# Mutating a nanobody against an ArsR-family transcriptional regulator

The target was an ArsR-family transcriptional regulator from Pseudomonadota, possibly a single domain of the protein. The binder was a 114-residue nanobody (VHH). All structures and outcomes here were computed, and none was measured.

Target sequence: MARLPDLETEQSKATMILRAMGNSKRLRILNELADGQERSVSELEEIIATLSQSALSQHLGRLRRANIVRTRRASQTIYYSIEDADVLRILRLLTHIYIDDPAMRKTRH

Starting nanobody: QVQLVESGGGLVQVGGSLRLSCVVSGSIFILPRIGWYRQAPGKRREMVADISSDGRIVYAGSVKGRFTISRDNAKKTSYLQMNNVKPEDTGVYYCRLLFFISYWGQGTQVTVSS

Modelled complex:
């Protein structure tokens, strides 16, 4: 049985993921990568349109340091893709909170 | 459970107009940001326009001033009005519902002929 992380004294995988995902800009980037396709910073800039290339690079760097995304170099371009399958599971859960939650249905306008 | 269906595509002459519709159905109470994307043969899918839940709009530079995106939350529908169309506007147009995981429609073909 694998050892569980110490949530109080060590940075766990769960803590790293939640901290890195806990930003609207990074969630938007992860949404674009969620189909499993690789994308460069220029492609993400074109698609998202509201984030500059420097802001995208900073956010992608934070995601990479948390092992959420990986990089692949092809010629003069660096491509990003989701490394961690648990991130996709979290995104699906968050989506279901707003679509399938009966309590949300009763209190919405 | 959530489905997006685009309609209104077809053949249009250069300089003409076309209106695309995207109807969202299923278990969804509040429509989030809705986007329109297009894909020409041999090219990547690109953003055309999107509109947030509170009405803020972004356009791709190539369509600004020619296309207008709108939404009708009561009908769970988004519209893309395409004016003064050009040959480079040819492609399959997709509607996208931007949640944490996106939902996509099946697409509608737009072909601009000279």

The site was mostly helical. It included a largely hydrophobic patch formed by target L27, L91, L94, T95, Y98 and I99, a polar stretch at R28, N31 and E32, and an outer edge near E43 and I47. The nanobody's CDR3 covered the first two regions, and its framework met the third.

Numbering is sequential along each chain and follows no antibody scheme. Each round mutated the template, meaning the best nanobody so far, and was compared with it.

## 1. L98Y

With L98Y, predicted affinity for the target decreased. Binder L98, in CDR3, had rested against target R28, whereas the tyrosine variant could not be placed reliably. The larger, stiffer side chain may have been hard to fit there. The starting design remained the template.

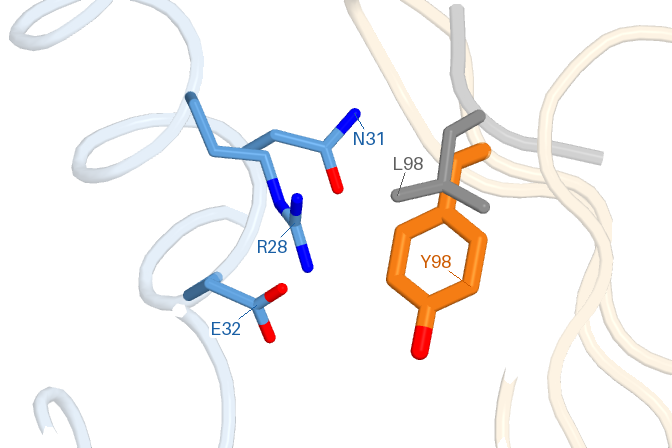
L98Y beside target R28, N31 and E32, with the old side chain gray, the new one orange and target residues blue. Dashes in these pictures mark polar contacts in a single prediction; only those that persist from model to model count as bonds in the text.

## 2. F100N

The modelled association deteriorated with F100N. Binder F100, in CDR3, had lain against target L27, L91, L94, T95 and Y98, with a backbone hydrogen bond to N31. No dependable pose emerged with asparagine, probably because a small polar amide is a poor substitute for a phenyl ring among leucines. F100 was retained.

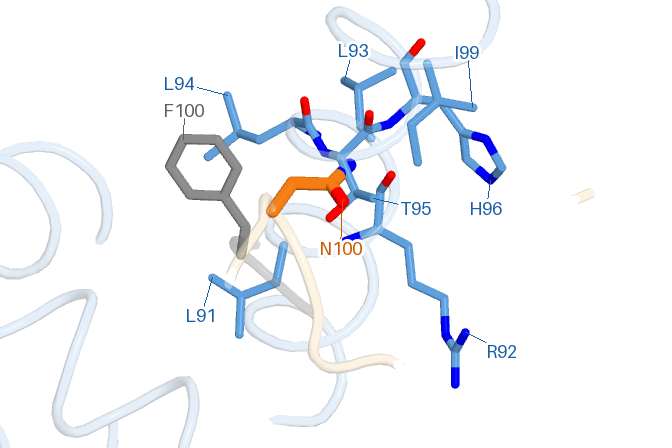
F100N laid onto the earlier pose, near target L91, L94, T95 and I99.

## 3. S102P

The S102P variant's computed affinity increased greatly. Binder S102, in CDR3, had hydrogen-bonded to target N31, while proline sat against target A34 and D35. Elsewhere, binder F29 gained contact with the target's own P102, binder R33 met target R28, and binder R44 formed a hydrogen bond to the target E38 backbone.

Other hydrogen bonds disappeared: from binder R96 and the F100 backbone to target N31, and from the binder I101 backbone to target T95. Proline restricts backbone rotation, so it may have held CDR3 in a shape whose fit outweighed those losses. This variant became the template.

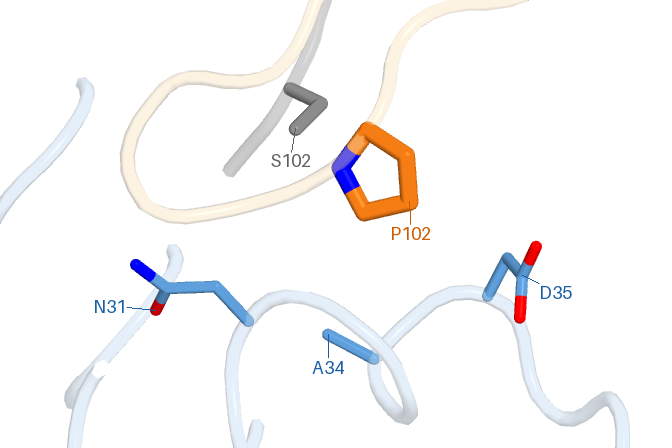
S102P with target N31, A34 and D35.

## 4. F100R and I101V

Together, F100R and I101V were predicted to lower affinity sharply. In the template's CDR3, F100 touched target L27, L94 and Y98, and I101 touched target A34, L91, R92 and T95. The variant had no trustworthy pose. Placing a charge in a hydrophobic patch was a plausible cause, but the shorter valine could also have contributed. Neither mutation was kept.

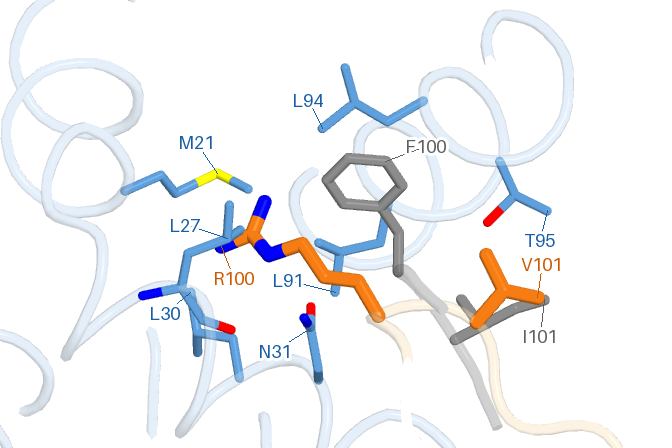
F100R and I101V laid onto the earlier pose, near target L27, N31, L91, L94 and T95.

## 5. Y103R

With Y103R, the modelled association deteriorated severely. Binder Y103, at the end of CDR3, had covered target T95 and I99, and the arginine variant found no convincing position. A flexible, charged side chain probably could not replace the ring on this mostly nonpolar surface. Tyrosine stayed.

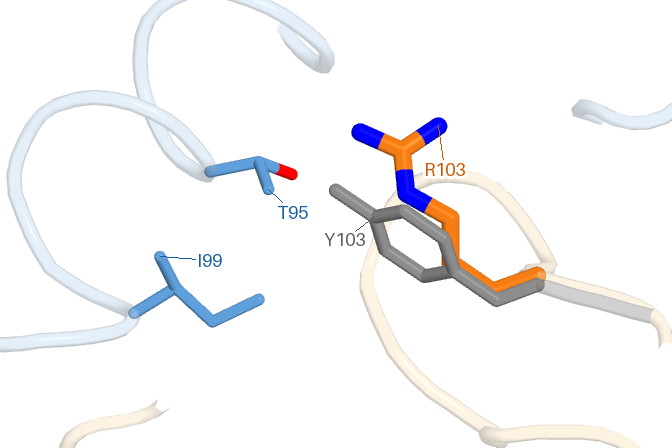
Y103R laid onto the earlier pose, beside target T95 and I99.

## 6. F29S and S53M

The variant carrying F29S and S53M gained predicted affinity. Binder F29, in CDR1, had touched target D100, D101, P102 and R105 and shared a backbone-to-backbone hydrogen bond with target I99. Serine kept that bond and the R105 contact but gave up the rest. Binder position 53, in CDR2, had no stable target contact as either serine or methionine.

A small polar residue may have suited this charged target loop better than a phenyl ring, although the gain could not be assigned to either mutation alone. Both entered the template.

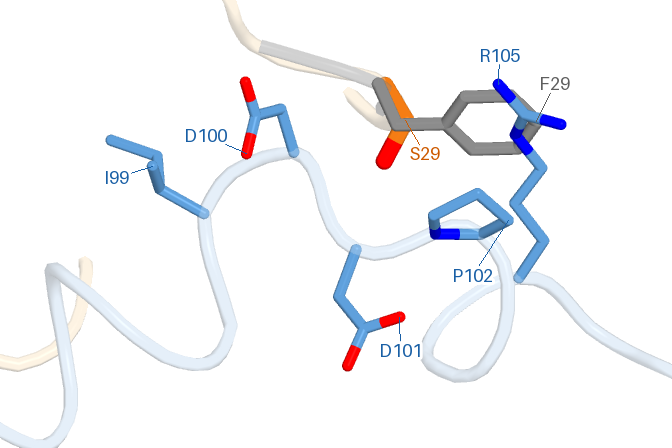
F29S beside target I99, D100, D101, P102 and R105.

## 7. L98K and F100L

Combining L98K with F100L caused a large drop in expected affinity. Binder L98 had by now settled against target N31 and E32, and F100 against target L27, L94 and Y98. The variant could not be docked with confidence. Lysine might have paired with E32, but it also brought positive charge near target R28, while leucine offered less surface than phenylalanine. The two effects were inseparable, and both mutations were dropped.

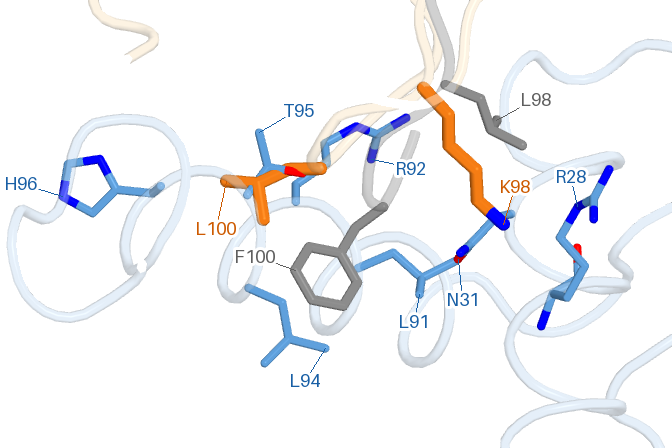
L98K and F100L laid onto the earlier pose, near target R28, N31, L91, L94 and T95.

## 8. R96N and F100W

With R96N and F100W, the computed association was far weaker, and the nanobody adopted a different pose. Binder R96, in CDR3, had formed a salt bridge with target E32, despite lying near the like-charged target R39. Asparagine only grazed target Y98 and M104. Tryptophan left the phenylalanine's patch for target R28, I47 and I48. Losing the salt bridge, enlarging the ring, or both could have displaced the binder. The template was unchanged.

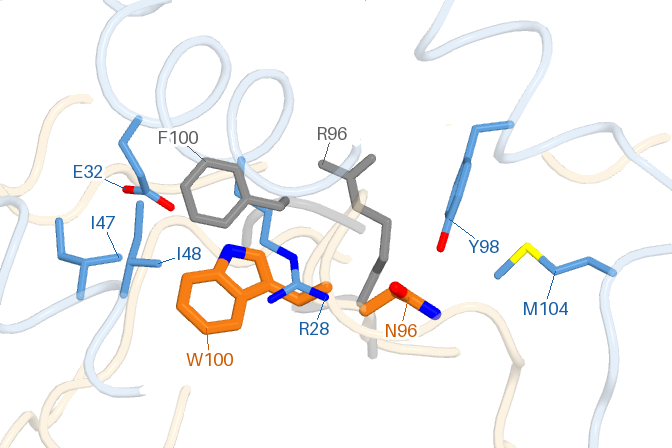
R96N and F100W with the old binder laid onto the new pose, near target R28, E32, I47, I48, Y98 and M104.

## 9. F99V

The F99V variant's predicted affinity decreased. Binder F99, in CDR3, had spanned target T95, Y98 and I99, with a backbone hydrogen bond to N31. Valine preserved all of this except the T95 contact. The backbones of binder F100 and I101 gained hydrogen bonds to target T95, while binder V2 lost touch with target I99. The new bonds apparently did not compensate for removing a broad, flat ring, so F99 was retained.

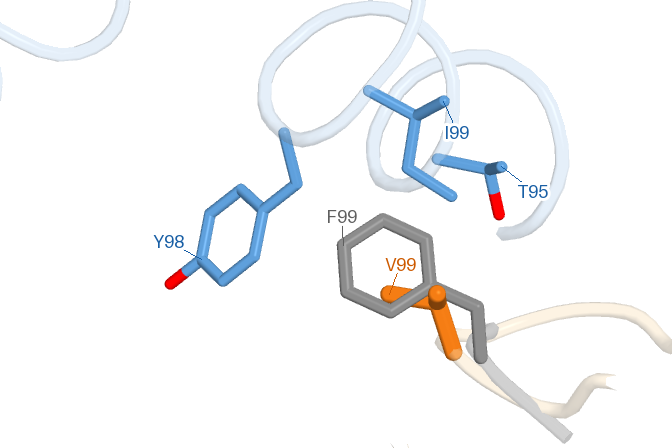
F99V against target T95, Y98 and I99.

## 10. R56K

After R56K, affinity was expected to stay about the same. Binder R56, in CDR2, had only brushed target T50, and lysine made no lasting contact. A peripheral swap that preserved charge presumably had little to disturb. It was not adopted.

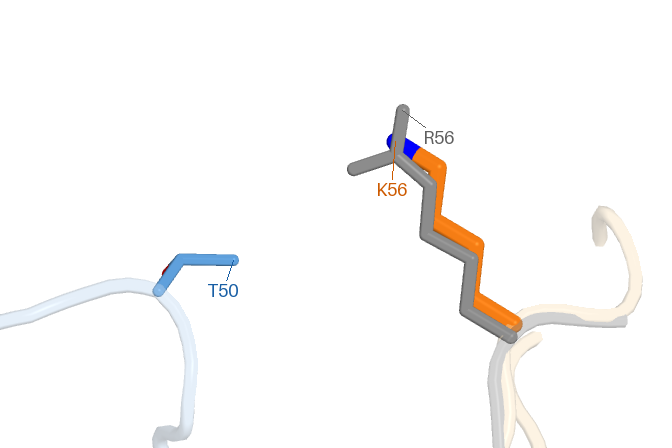
R56K near target T50.

## 11. R33V

The modelled association held roughly steady with R33V. Binder R33, in CDR1, had pressed against target R28, bringing two positive charges together. Valine removed both the contact and the likely repulsion, and binder D50 also lost contact with target I47. These effects may have cancelled out. The template kept R33.

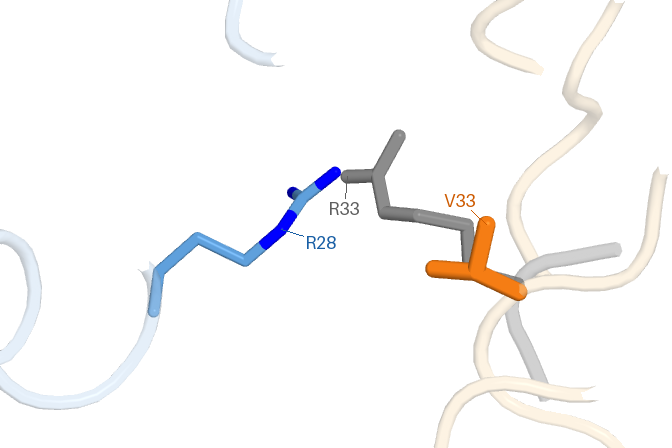
R33V near target R28.

## 12. V58L and F99L

The V58L and F99L variant had lower computed affinity. Binder V58, in CDR2, had skimmed target E46, I47 and A49, and leucine made firmer contact with the last two. Binder L99 kept the phenylalanine's partners, including the backbone bond to target N31. However, binder M47 and D50 both lost contact with target I47. Either a disturbance around I47 or the missing ring could explain the decline. Neither mutation was carried forward.

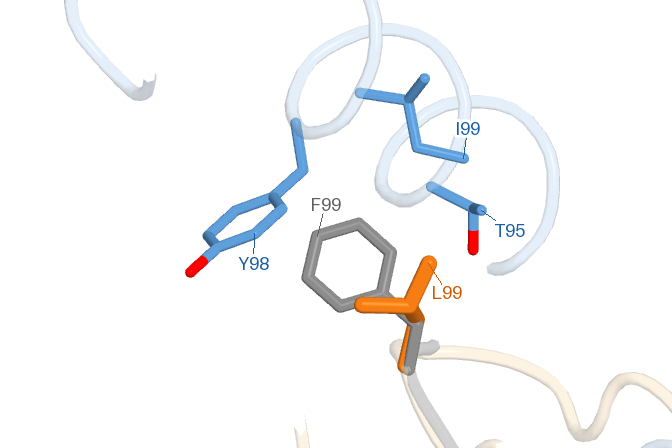
F99L against target T95, Y98 and I99.

## 13. D50F

With D50F, affinity was predicted to fall steeply. Binder D50, in CDR2, had touched target I47, and the phenylalanine variant yielded no reliable pose. An isoleucine neighbor might seem to invite a hydrophobic ring, but there may have been too little room. The aspartate's charge may also have helped offset nearby arginines. D50 stayed.

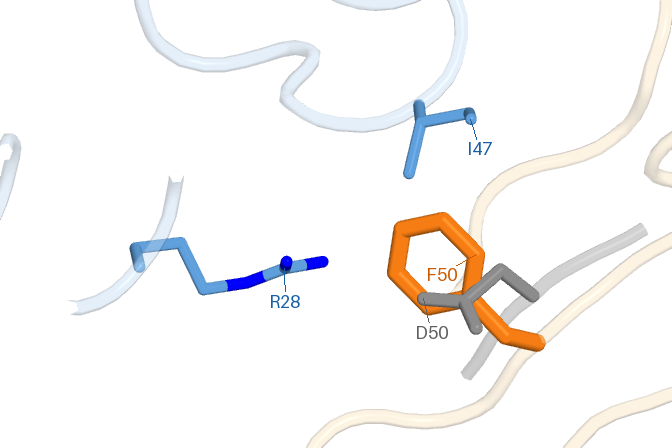
D50F near target R28 and I47.

## 14. F99M and F100L

The modelled association deteriorated greatly with F99M and F100L. The two CDR3 rings had jointly covered target L27, L94, T95, Y98 and I99, and without them no credible pose was found. Both replacements were hydrophobic, which suggested that shape mattered as well, although their separate effects were unknown. Both were discarded.

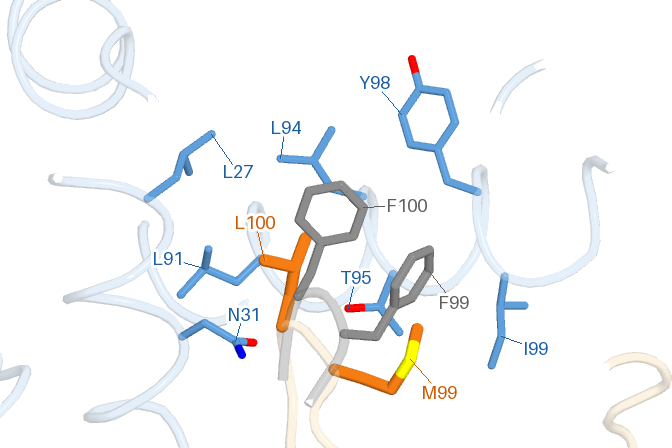
F99M and F100L near target L27, N31, L94, T95, Y98 and I99.

## 15. F99H

The F99H variant's predicted affinity was roughly maintained. Like phenylalanine, histidine lay against target T95, Y98 and I99. The backbone bond to target N31 was lost, but H99 hydrogen-bonded to target T95, as did the backbones of binder F100 and I101. Set beside the valine result, this suggested that a flat ring suited the position even when it was more polar. With no clear gain, F99 remained.

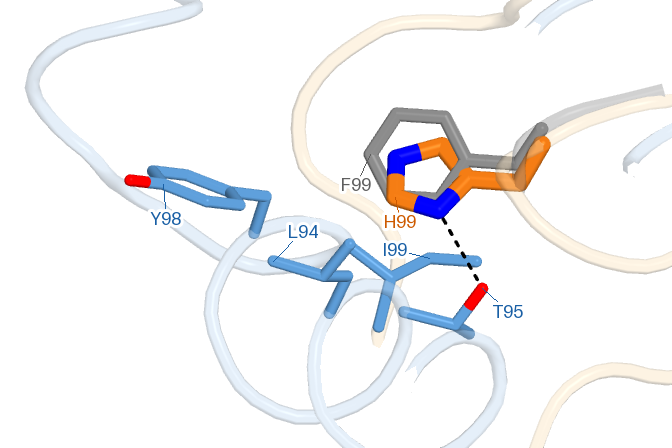
F99H with target L94, T95, Y98 and I99.

## 16. P102F

P102F brought a large decrease in expected affinity. Phenylalanine touched target A34 and D35, just as the binder's proline had. Binder F99 gained contact with target M104, and the binder I101 backbone bonded to target T95. Meanwhile, binder V2, R44 and I101 lost contact with target I99, Y79 and A34, respectively.

The local contacts did not explain so large a drop. Since serine had also fared much worse than proline, the compact, backbone-constraining ring was probably what mattered. Proline was kept.

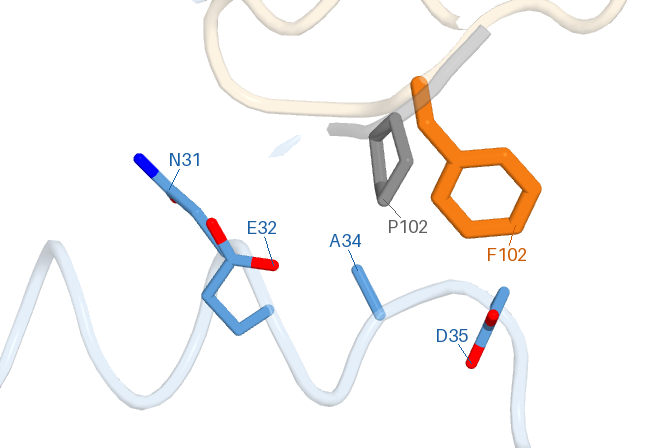
P102F near target N31, E32, A34 and D35.

## 17. S27K

With S27K, the computed association was little changed. Binder S27, in CDR1, had made only glancing contact with target I99 and D100. Lysine leaned on D100 without forming a salt bridge, and this extra contact at the rim apparently added little. It was not retained.

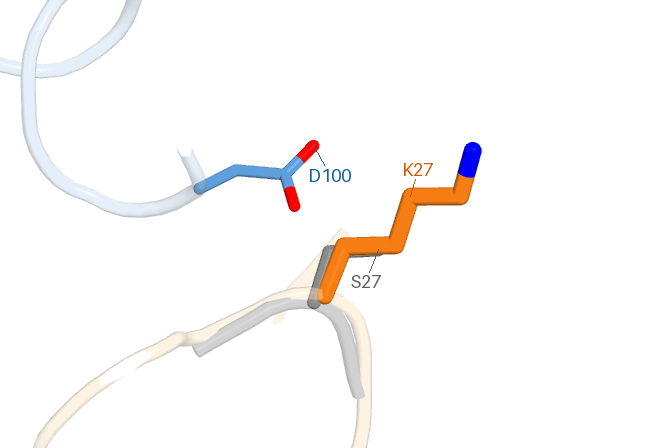
S27K beside target D100.

## 18. S29G

The S29G variant's predicted affinity stayed about level. Glycine lost the serine's contact with target R105 but preserved the backbone-to-backbone hydrogen bond with target I99. The serine side chain therefore seemed dispensable at this CDR1 position. The template kept S29.

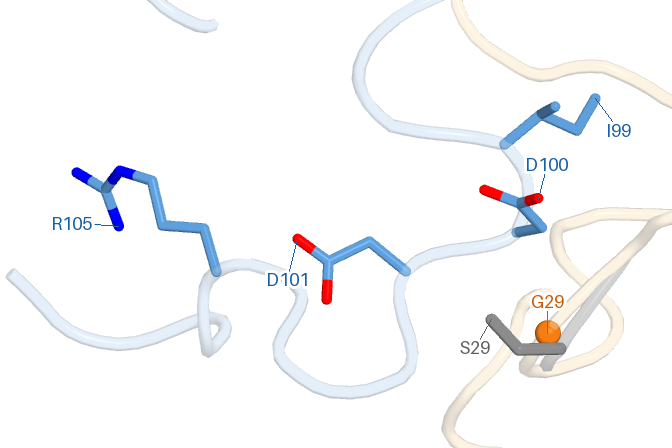
S29G near target I99, D100, D101 and R105.

## The final design

The best design came from round 6 and carried F29S, S53M and S102P. It was predicted to bind far better than the starting nanobody, with moderate confidence in the modelled interface.

Final nanobody: QVQLVESGGGLVQVGGSLRLSCVVSGSISILPRIGWYRQAPGKRREMVADISMDGRIVYAGSVKGRFTISRDNAKKTSYLQMNNVKPEDTGVYYCRLLFFIPYWGQGTQVTVSS

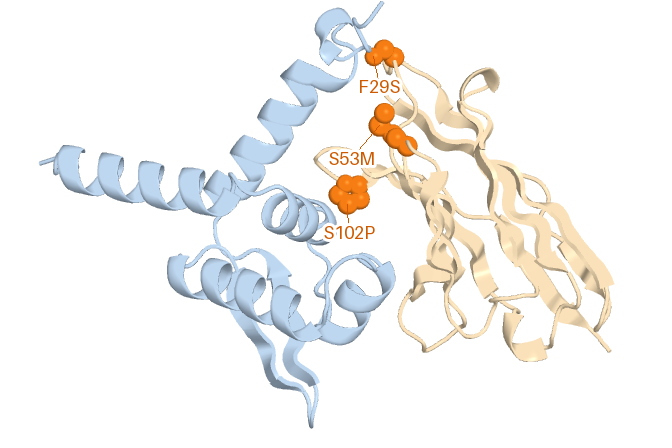
The final complex, with the target pale blue, the binder pale orange and the side chains that differ from the start as orange spheres.

## What the predictions favor for this target

CDR3 carried most of the interface. The predictions favored phenylalanine at binder 100 against target L27, L94 and Y98, a flat ring (phenylalanine or histidine) at 99 over target T95, Y98 and I99, and tyrosine at 103 beside target T95 and I99. Proline at binder 102, next to target A34 and D35, gave the clearest gain. Leucine at 98 was preferred to tyrosine. Binder R96, paired with target E32, and I101, against target A34, L91 and R92, looked worth keeping, although neither was mutated alone.

Outside CDR3, a small residue sufficed at binder 29, where the backbone bonded to target I99. The framework added untested contacts, including a salt bridge from binder R44 to target E43 and a hydrogen bond from binder W104 to target D35. Binder positions 27, 33 and 56 each tolerated a substitution without benefit.

The predictions argued against replacing the rings at binder 99, 100 and 103 with small or charged side chains, and against bulky phenylalanine at binder 50 or 102. Overall, they favored a constrained CDR3 that laid aromatic rings on the target's hydrophobic patch, even at the cost of some hydrogen bonds.